The starting design is an antibody Fv modelled against a YokE-like PH domain-containing protein from Bacillaceae. Everything said here about structures and binding comes from computed predictions, with nothing measured.

Target sequence: MELERHQYVKFRREMDPINLEQKHIEDVCYVSLYEDKIVTEEQEYKIHQVFDLSYRMLSEEYGFFYLHTSKGVMTLNVKDEPIEFIKKFREVEQK

Starting design: VH: QVQLQQSGAELVRPGTSVKMSCKAAGYTDIVLLIGWIKQRPGHGLEWIGDIAPFLNIINYNEKFKVKATLTADTSSVTAYMQLSSLTSEDSAIYYCTREREGDKPYWGQGTLVTVSA VL: DIVMTQSPSSLAMSVGQKVTLSCKSSQSLLDIIQRINFLAWYQQKPGQSPKMLVYFASKRASGVPDRFIGSGSGTDFTLTISSVQAEDLADYFCQQILGFSSTFGAGTKLELK

Co-folded model of the target and the binder:
Amino acid sequence: MELERHQYVKFRREMDPINLEQKHIEDVCYVSLYEDKIVTEEQEYKIHQVFDLSYRMLSEEYGFFYLHTSKGVMTLNVKDEPIEFIKKFREVEQK
Amino acid sequence: QVQLQQSGAELVRPGTSVKMSCKAAGYTDIVLLIGWIKQRPGHGLEWIGDIAPFLNIINYNEKFKVKATLTADTSSVTAYMQLSSLTSEDSAIYYCTREREGDKPYWGQGTLVTVSA
Amino acid sequence: DIVMTQSPSSLAMSVGQKVTLSCKSSQSLLDIIQRINFLAWYQQKPGQSPKMLVYFASKRASGVPDRFIGSGSGTDFTLTISSVQAEDLADYFCQQILGFSSTFGAGTKLELK
Repeated sequence: MELERHQYVKFRREMDPINLEQKHIEDVCYVSLYEDKIVTEEQEYKIHQVFDLSYRMLSEEYGFFYLHTSKGVMTLNVKDEPIEFIKKFREVEQK
Repeated sequence: QVQLQQSGAELVRPGTSVKMSCKAAGYTDIVLLIGWIKQRPGHGLEWIGDIAPFLNIINYNEKFKVKATLTADTSSVTAYMQLSSLTSEDSAIYYCTREREGDKPYWGQGTLVTVSA
Repeated sequence: DIVMTQSPSSLAMSVGQKVTLSCKSSQSLLDIIQRINFLAWYQQKPGQSPKMLVYFASKRASGVPDRFIGSGSGTDFTLTISSVQAEDLADYFCQQILGFSSTFGAGTKLELK
């Protein structure tokens, strides 16, 4: 059962066929917390593989959400501080 | 594997402008934040600002907001910094940095700017 | 602006000695929600770019020897070198990255006695 989720975005480029210029498209994605795992669109991590979560906002609109894992740091582009996700993770980690 | 390659040394006259580059070689990364740092002998390190081209973010240290202009070219993954109205106080080494996954950042080799009459 | 104050400005030491460097900020660098101090330590050898030693006040960057120990919280931070080696002769800087801006301390120069 999903305990919490947080929105992140992925960027891709598209050619604008009318103006003949590239534009950046935001794809809405979610990182989800379960009792035993954290799931992104790209990867799944068992809870014990995630040592910590942190974030840094770069502006009022965008920031980085970091998953510190046994496989390295996974970075997600977020539009809001992932506060509730982090609080819930700490609750799961303590069990 | 991202490497930061900065443009070569500049010898310039007071009152002119200079534009330097920082290229992220081996780029495949959509998460890119390039910072700029000034180092004068005896004055330590000063953060000038940073730019995230894909997020359309530019942050400046207020001390440098008039002096420095940060731009980028996302297709070539190159960040630029232009310094205007150069004086001898602008003589320094200028580093670019790239945040790496919330861990150890990459640092370029530095661009030496010498402002001389 | 957050002012970063490092002490001492320079220090002479012998190989094998324990060295303690101080960095103080004019405002707390502790993010209470994340429980993270946004403070990093850098080493710079002559003619080289700075190298990060510690981030989040106490986490050693990858590849950094165990003798480098970051500690402290809030406004008072310490970098300890437990047994100084000859290759540790360098300038050391602290940096704050709280919010959308950053500032560095003026640095501490470590010299061979």

Binder residues are prefixed H: (heavy chain) or L: (light chain), and unprefixed residues belong to the target. Numbering runs sequentially along each chain, without an antibody numbering scheme.

The heavy chain lays hydrophobic side chains against Phe11, His24, Leu58, Tyr62 and Phe64, while H:Glu99 forms a salt bridge with Arg56. The light chain reaches Tyr55 and the helical residues Ile83 and Arg90 through CDR-L1, and the stretch from Met57 to Glu60 through L:Phe100.

## Round 1

What does L:Ile33Val do in CDR-L1? Predicted binding is essentially unchanged, and the starting design stays. Valine still packs against Ile83, although the backbone hydrogen bond to Arg90 disappears. A slightly smaller branched side chain seems sufficient here.

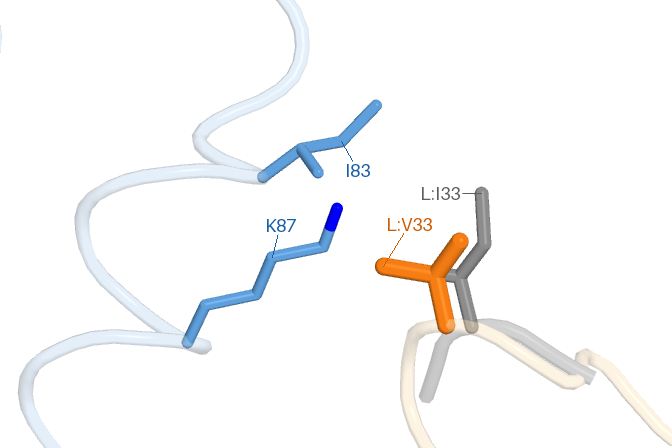
L:Ile33Val beside Ile83 and Lys87, with the old side chain gray, the new one orange and target residues blue. In every panel, a dashed line is a polar contact in that particular model; the discussion ignores those that don't recur across predictions.

## Round 2

How does L:Phe56Tyr fare in CDR-L2? It is predicted to strengthen binding and is carried forward. Phenylalanine only grazes Ser54, whereas tyrosine packs against it and forms a hydrogen bond, so the added hydroxyl probably supplies a suitable polar partner. H:Glu101 also gains packing on Tyr66.

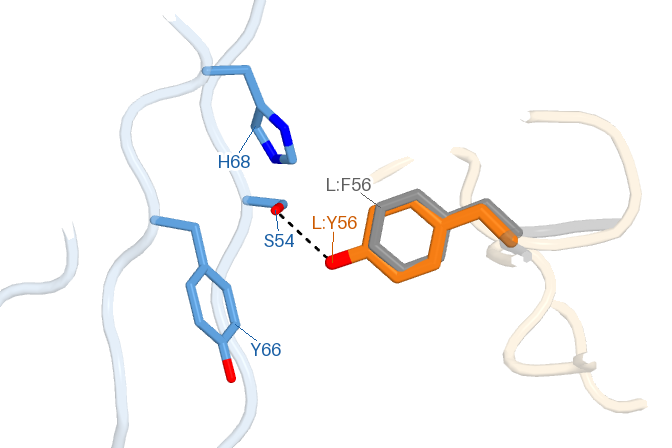
L:Phe56Tyr with Ser54, Tyr66 and His68.

## Round 3

What follows from L:Ile97Arg in CDR-L3? It is predicted to be harmless, but offers no advantage and is not kept. Both side chains pack against Arg56. The new arginine brings two positive charges together, and the contacts do not explain why this is tolerated.

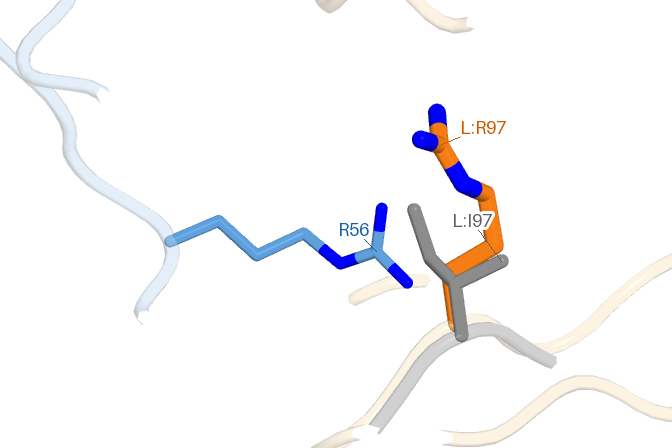
L:Ile97Arg with Arg56.

## Round 4

Does L:Gln34Leu in CDR-L1 change binding? It is predicted to impair it and is dropped. Glutamine packs on Tyr55 and hydrogen-bonds to its backbone. Leucine, lacking the amide, rests instead against Ile83, Ile86 and Lys87. New polar contacts form elsewhere, but the bonds from L:Ile33 to Arg90 and L:Tyr56 to Ser54 are lost, suggesting that glutamine helps position the light chain.

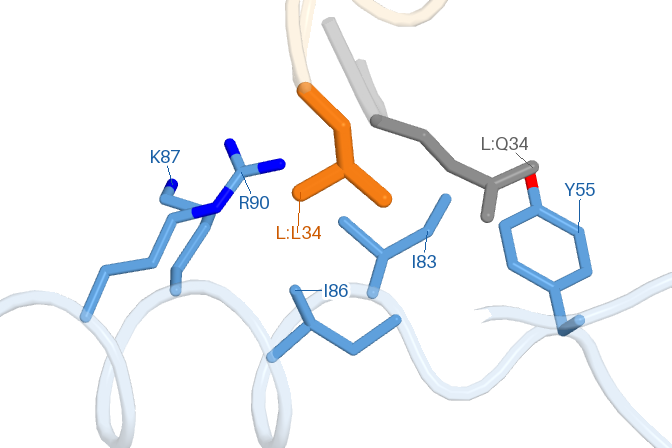
L:Gln34Leu with Tyr55, Ile83, Ile86, Lys87 and Arg90, the old binder laid onto the new pose.

## Round 5

What happens when L:Tyr55Val in the framework accompanies L:Phe100Trp in CDR-L3? The result is a predicted loss, and neither is kept. L:55 has no consistent target contact either way. The bulkier tryptophan retains Leu58 and Ser59 but trades Met57 for Glu60, while L:Tyr56 loses its hold on Ser54. Either substitution could be responsible.

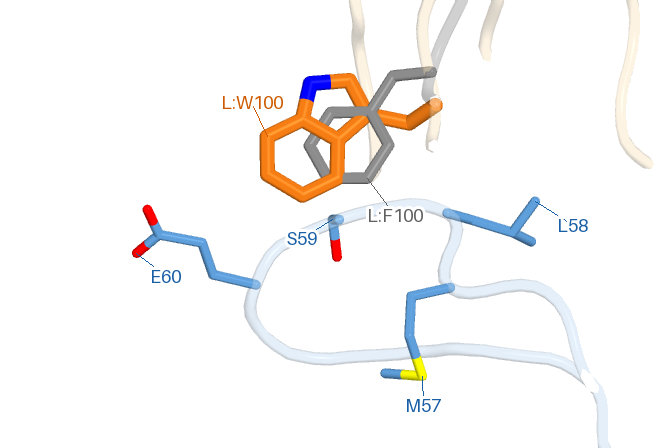
L:Phe100Trp with Met57, Leu58, Ser59 and Glu60.

## Round 6

How do H:Glu99Pro in CDR-H3 and L:Phe38Trp in CDR-L1 fare together? They are predicted to be neutral, leaving the best design so far in place. Proline gives up the salt bridge with Arg56. Tryptophan packs against that arginine, where phenylalanine only brushed Tyr55, and the L:Gly99 backbone also bonds to Arg56. These changes may offset each other.

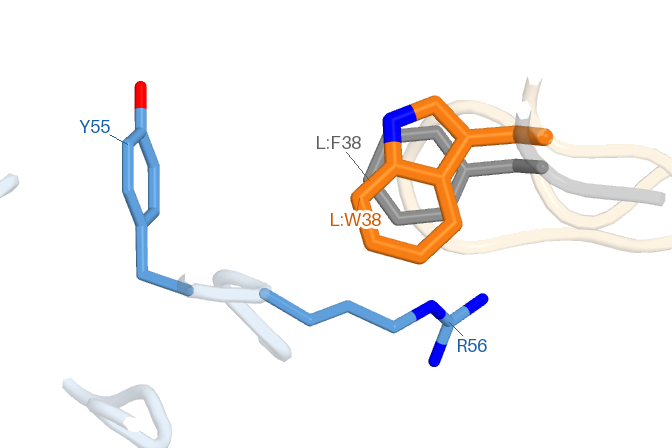
L:Phe38Trp with Tyr55 and Arg56.

## Round 7

What is the effect of L:Tyr56Gly with L:Phe100Val? This design is expected to be a far weaker binder and is discarded. Glycine loses the bond and packing at Ser54, and valine keeps none of the phenylalanine's contacts with Met57, Leu58 and Ser59. Removing both rings probably takes away two supports, though their shares cannot be separated.

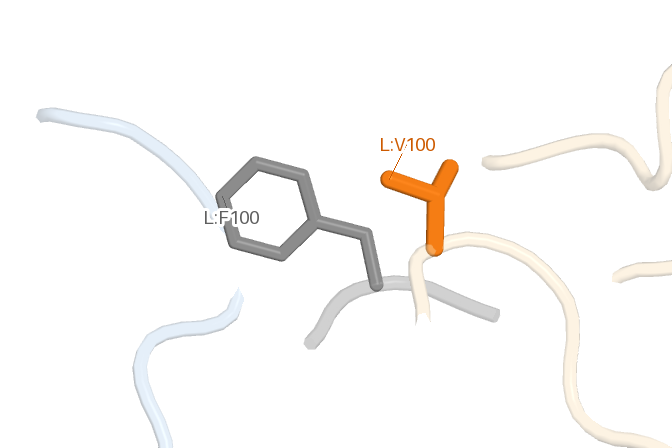
L:Phe100Val, the old binder laid onto the new pose, with no target residue near enough to draw.

## Round 8

Does H:Gly102Asn in CDR-H3 matter? Predicted binding stays about level, and it is not adopted. Glycine scarcely reaches Val73, while asparagine packs on Tyr66, and H:Arg100 gains contact with Thr75. However, H:Glu101 leaves Tyr66 and H:Ile57 leaves Leu58, so contacts seem mainly to be exchanged.

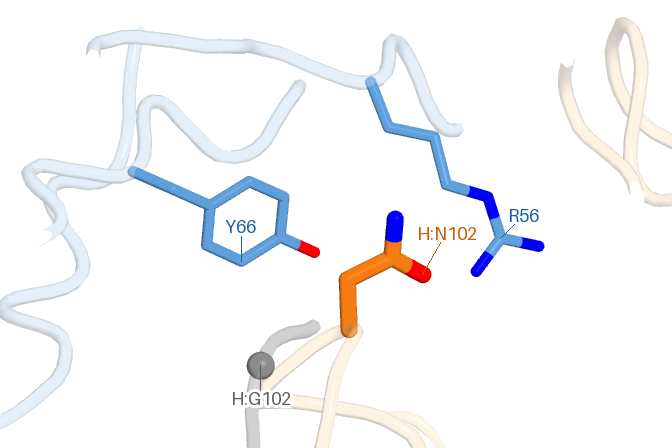
H:Gly102Asn with Arg56 and Tyr66, the old binder laid onto the new pose.

## Round 9

What comes of pairing H:Glu101Asp in CDR-H3 with L:Lys59Arg in CDR-L2? The pair is predicted to improve binding, and both are carried forward. The shorter acid exchanges contacts with Ser54 and Tyr66 for a hydrogen bond to Thr75. Arginine forms a salt bridge with Asp52, which lysine hardly reached. Its longer reach plausibly helps, but either substitution could contribute.

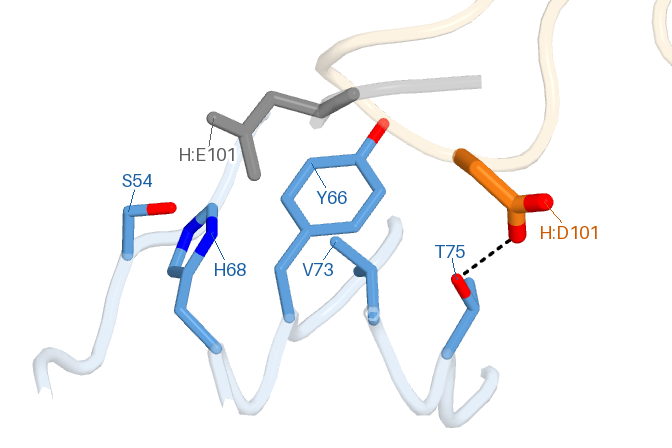
H:Glu101Asp with Ser54, Tyr66, His68, Val73 and Thr75.

## Round 10

What does L:Tyr56Phe do in this background? It is predicted to weaken binding, so tyrosine stays. Phenylalanine still packs on Ser54 but loses the hydrogen bond and the contact with His68. A backbone bond from L:Ile97 to Arg56 also goes. Together with round 2, this points to the hydroxyl as the useful feature.

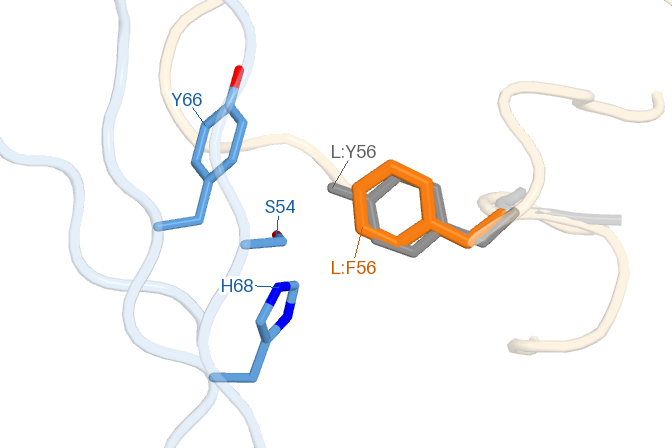
L:Tyr56Phe with Ser54, Tyr66 and His68.

## Round 11

How does L:Phe100Glu compare with the best design so far? It is predicted to be harmful and is not kept. Glutamate makes no lasting contact where phenylalanine covered Met57, Leu58 and Ser59, and L:Ile97 loses Arg56. A carboxylate probably suits this largely nonpolar patch poorly, especially with Glu60 nearby.

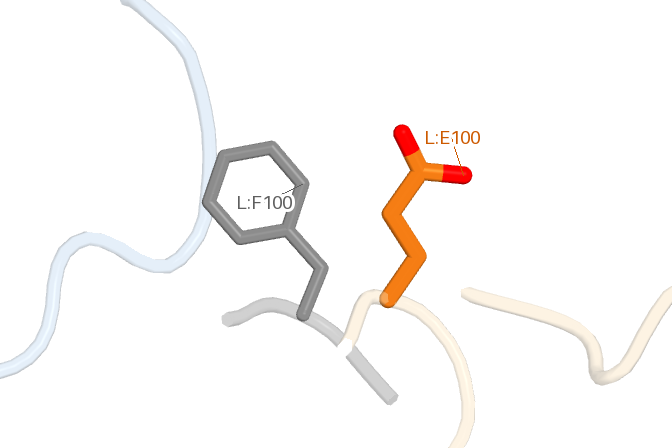
L:Phe100Glu, the old binder laid onto the new pose, with no target residue near enough to draw.

## Round 12

What about H:Ile30Asp in CDR-H1 together with H:Glu99Asp in CDR-H3? They bring a predicted gain and join the best design so far. H:Asp30 keeps isoleucine's packing on Phe11, adds a hydrogen bond to that residue's backbone, and bonds to Asn77 through its own backbone. H:Asp99 gives up glutamate's bond to Tyr66 and only skims Arg56 and Phe64. The new bonds may explain the gain, but neither substitution is tested alone.

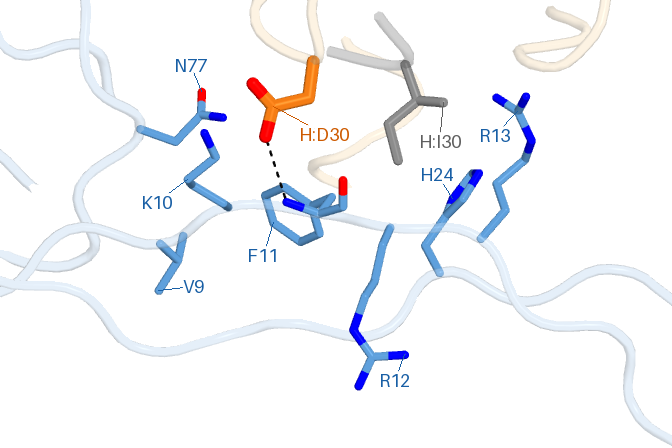
H:Ile30Asp with Val9, Lys10, Phe11, Arg12, Arg13, His24 and Asn77.

## Round 13

Where does H:Phe54Leu in CDR-H2 lead? The design is expected to be a stronger binder, and leucine is retained. Both side chains pack against Phe11 and His24. H:Val31 now meets Phe11 and Asn77, and H:Ile57 meets Tyr62, while H:Asp30 loses its contacts from round 12. The smaller side chain may let neighboring residues settle more snugly.

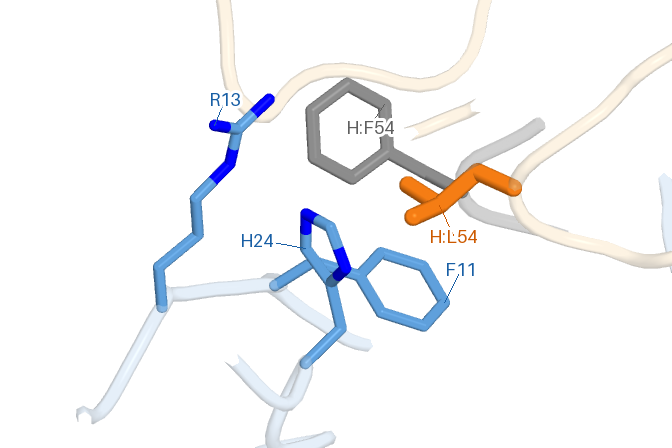
H:Phe54Leu with Phe11, Arg13 and His24.

## Round 14

What does the charge reversal L:Asp31Lys do in CDR-L1? No clear change in binding is predicted, and aspartate remains. It only lightly touches Tyr55, and lysine has no regular contact. L:Gln34 gains packing on Ser54 as L:Ile33 loses Ile83. This position appears peripheral.

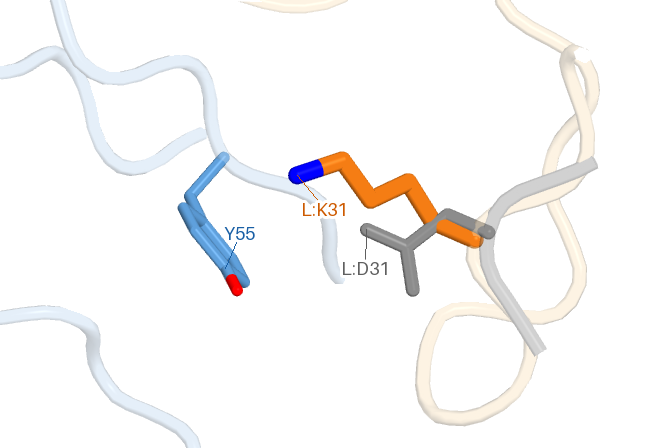
L:Asp31Lys with Tyr55.

## Round 15

How does H:Asp101Phe turn out? A loss in binding is predicted, so it is set aside. Aspartate packs on Val73 and hydrogen-bonds to Thr75, whereas phenylalanine bonds to Tyr66 only through its backbone. Despite new contacts elsewhere, the salt bridge that H:Asp99 by now makes with Arg56 disappears. The bulky ring may unsettle a loop better served by a short polar residue.

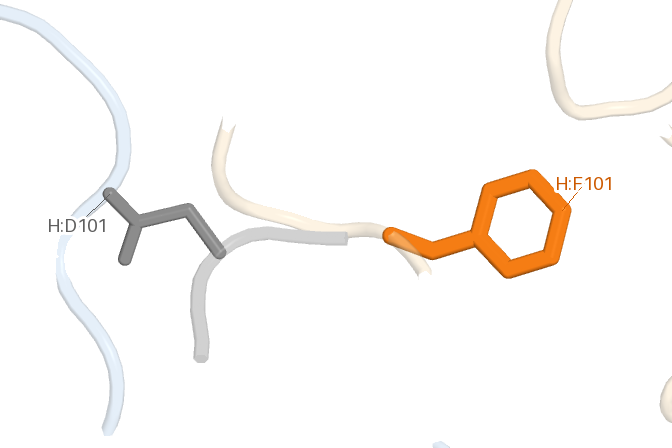
H:Asp101Phe, the old binder laid onto the new pose, with no target residue near enough to draw.

## Round 16

What results from H:Asp103Ala in CDR-H3 with L:Arg59Lys? Together they are predicted to impair binding, and neither is adopted. Alanine loses aspartate's packing on Val73, and lysine loses arginine's packing and salt bridge at Asp52. H:Arg100 also shifts its contacts. This fits a preference for arginine at L:59 without isolating it.

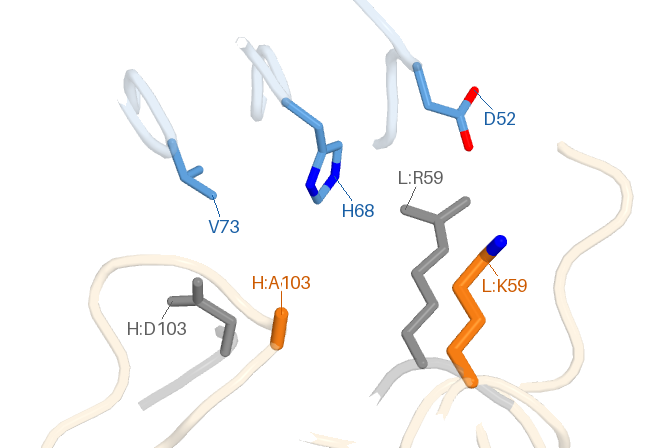
L:Arg59Lys and H:Asp103Ala with Asp52, His68 and Val73.

## Round 17

How do H:Leu33Thr in CDR-H1 and H:Leu55Gln in CDR-H2 perform? The combination is predicted to weaken binding, so both leucines stay. Threonine keeps Leu58 and adds Phe64, while glutamine keeps Phe11 and Tyr62 and bonds to Asn77. Yet H:Val31 loses Phe11 and Asn77, and H:Asp99 loses its salt bridge. Polar groups may suit this hydrophobic surface less well, though either substitution could be the cause.

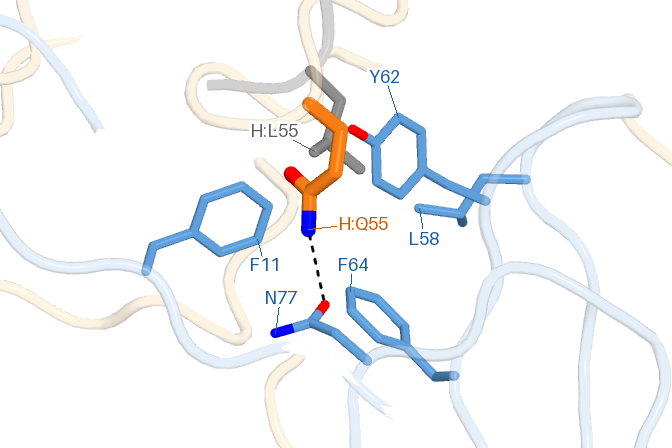
H:Leu55Gln with Phe11, Leu58, Tyr62, Phe64 and Asn77.

## The final design and the target's preferences

The best design overall comes from round 13 and is predicted to bind far more strongly than the start, with a confidently modelled interface. It carries H:Ile30Asp, H:Phe54Leu, H:Glu99Asp, H:Glu101Asp, L:Phe56Tyr and L:Lys59Arg.

Final design: VH: QVQLQQSGAELVRPGTSVKMSCKAAGYTDDVLLIGWIKQRPGHGLEWIGDIAPLLNIINYNEKFKVKATLTADTSSVTAYMQLSSLTSEDSAIYYCTRDRDGDKPYWGQGTLVTVSA VL: DIVMTQSPSSLAMSVGQKVTLSCKSSQSLLDIIQRINFLAWYQQKPGQSPKMLVYYASRRASGVPDRFIGSGSGTDFTLTISSVQAEDLADYFCQQILGFSSTFGAGTKLELK

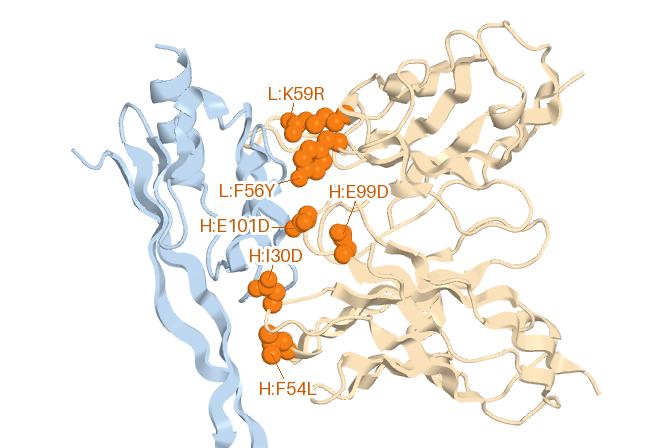
The final complex, with the target pale blue, the binder pale orange and side chains that differ from the start as orange spheres.

The predictions favor aliphatic side chains at H:31, H:33, H:54, H:55 and H:57 over the surface around Phe11, Leu58, Tyr62 and Phe64, with leucine preferred to phenylalanine at H:54. On the light chain, they favor tyrosine at L:56 for Ser54, glutamine at L:34 for the Tyr55 backbone, and phenylalanine at L:100 for Met57 through Ser59.

Around these, the favored design places H:Asp101 at Thr75, L:Arg59 at Asp52 and H:Asp99 at Arg56, although each arrived in a pair. H:Tyr27 and H:Asp29 engage Arg13, and H:Arg100 spans Phe64, Tyr66, Thr75 and Asn77, but these positions are untested.

The predictions argue against removing the L:56 hydroxyl, putting leucine at L:34, a bulky ring at H:101 or an acid at L:100, making both H:33 and H:55 polar, and above all stripping the rings from L:56 and L:100 together.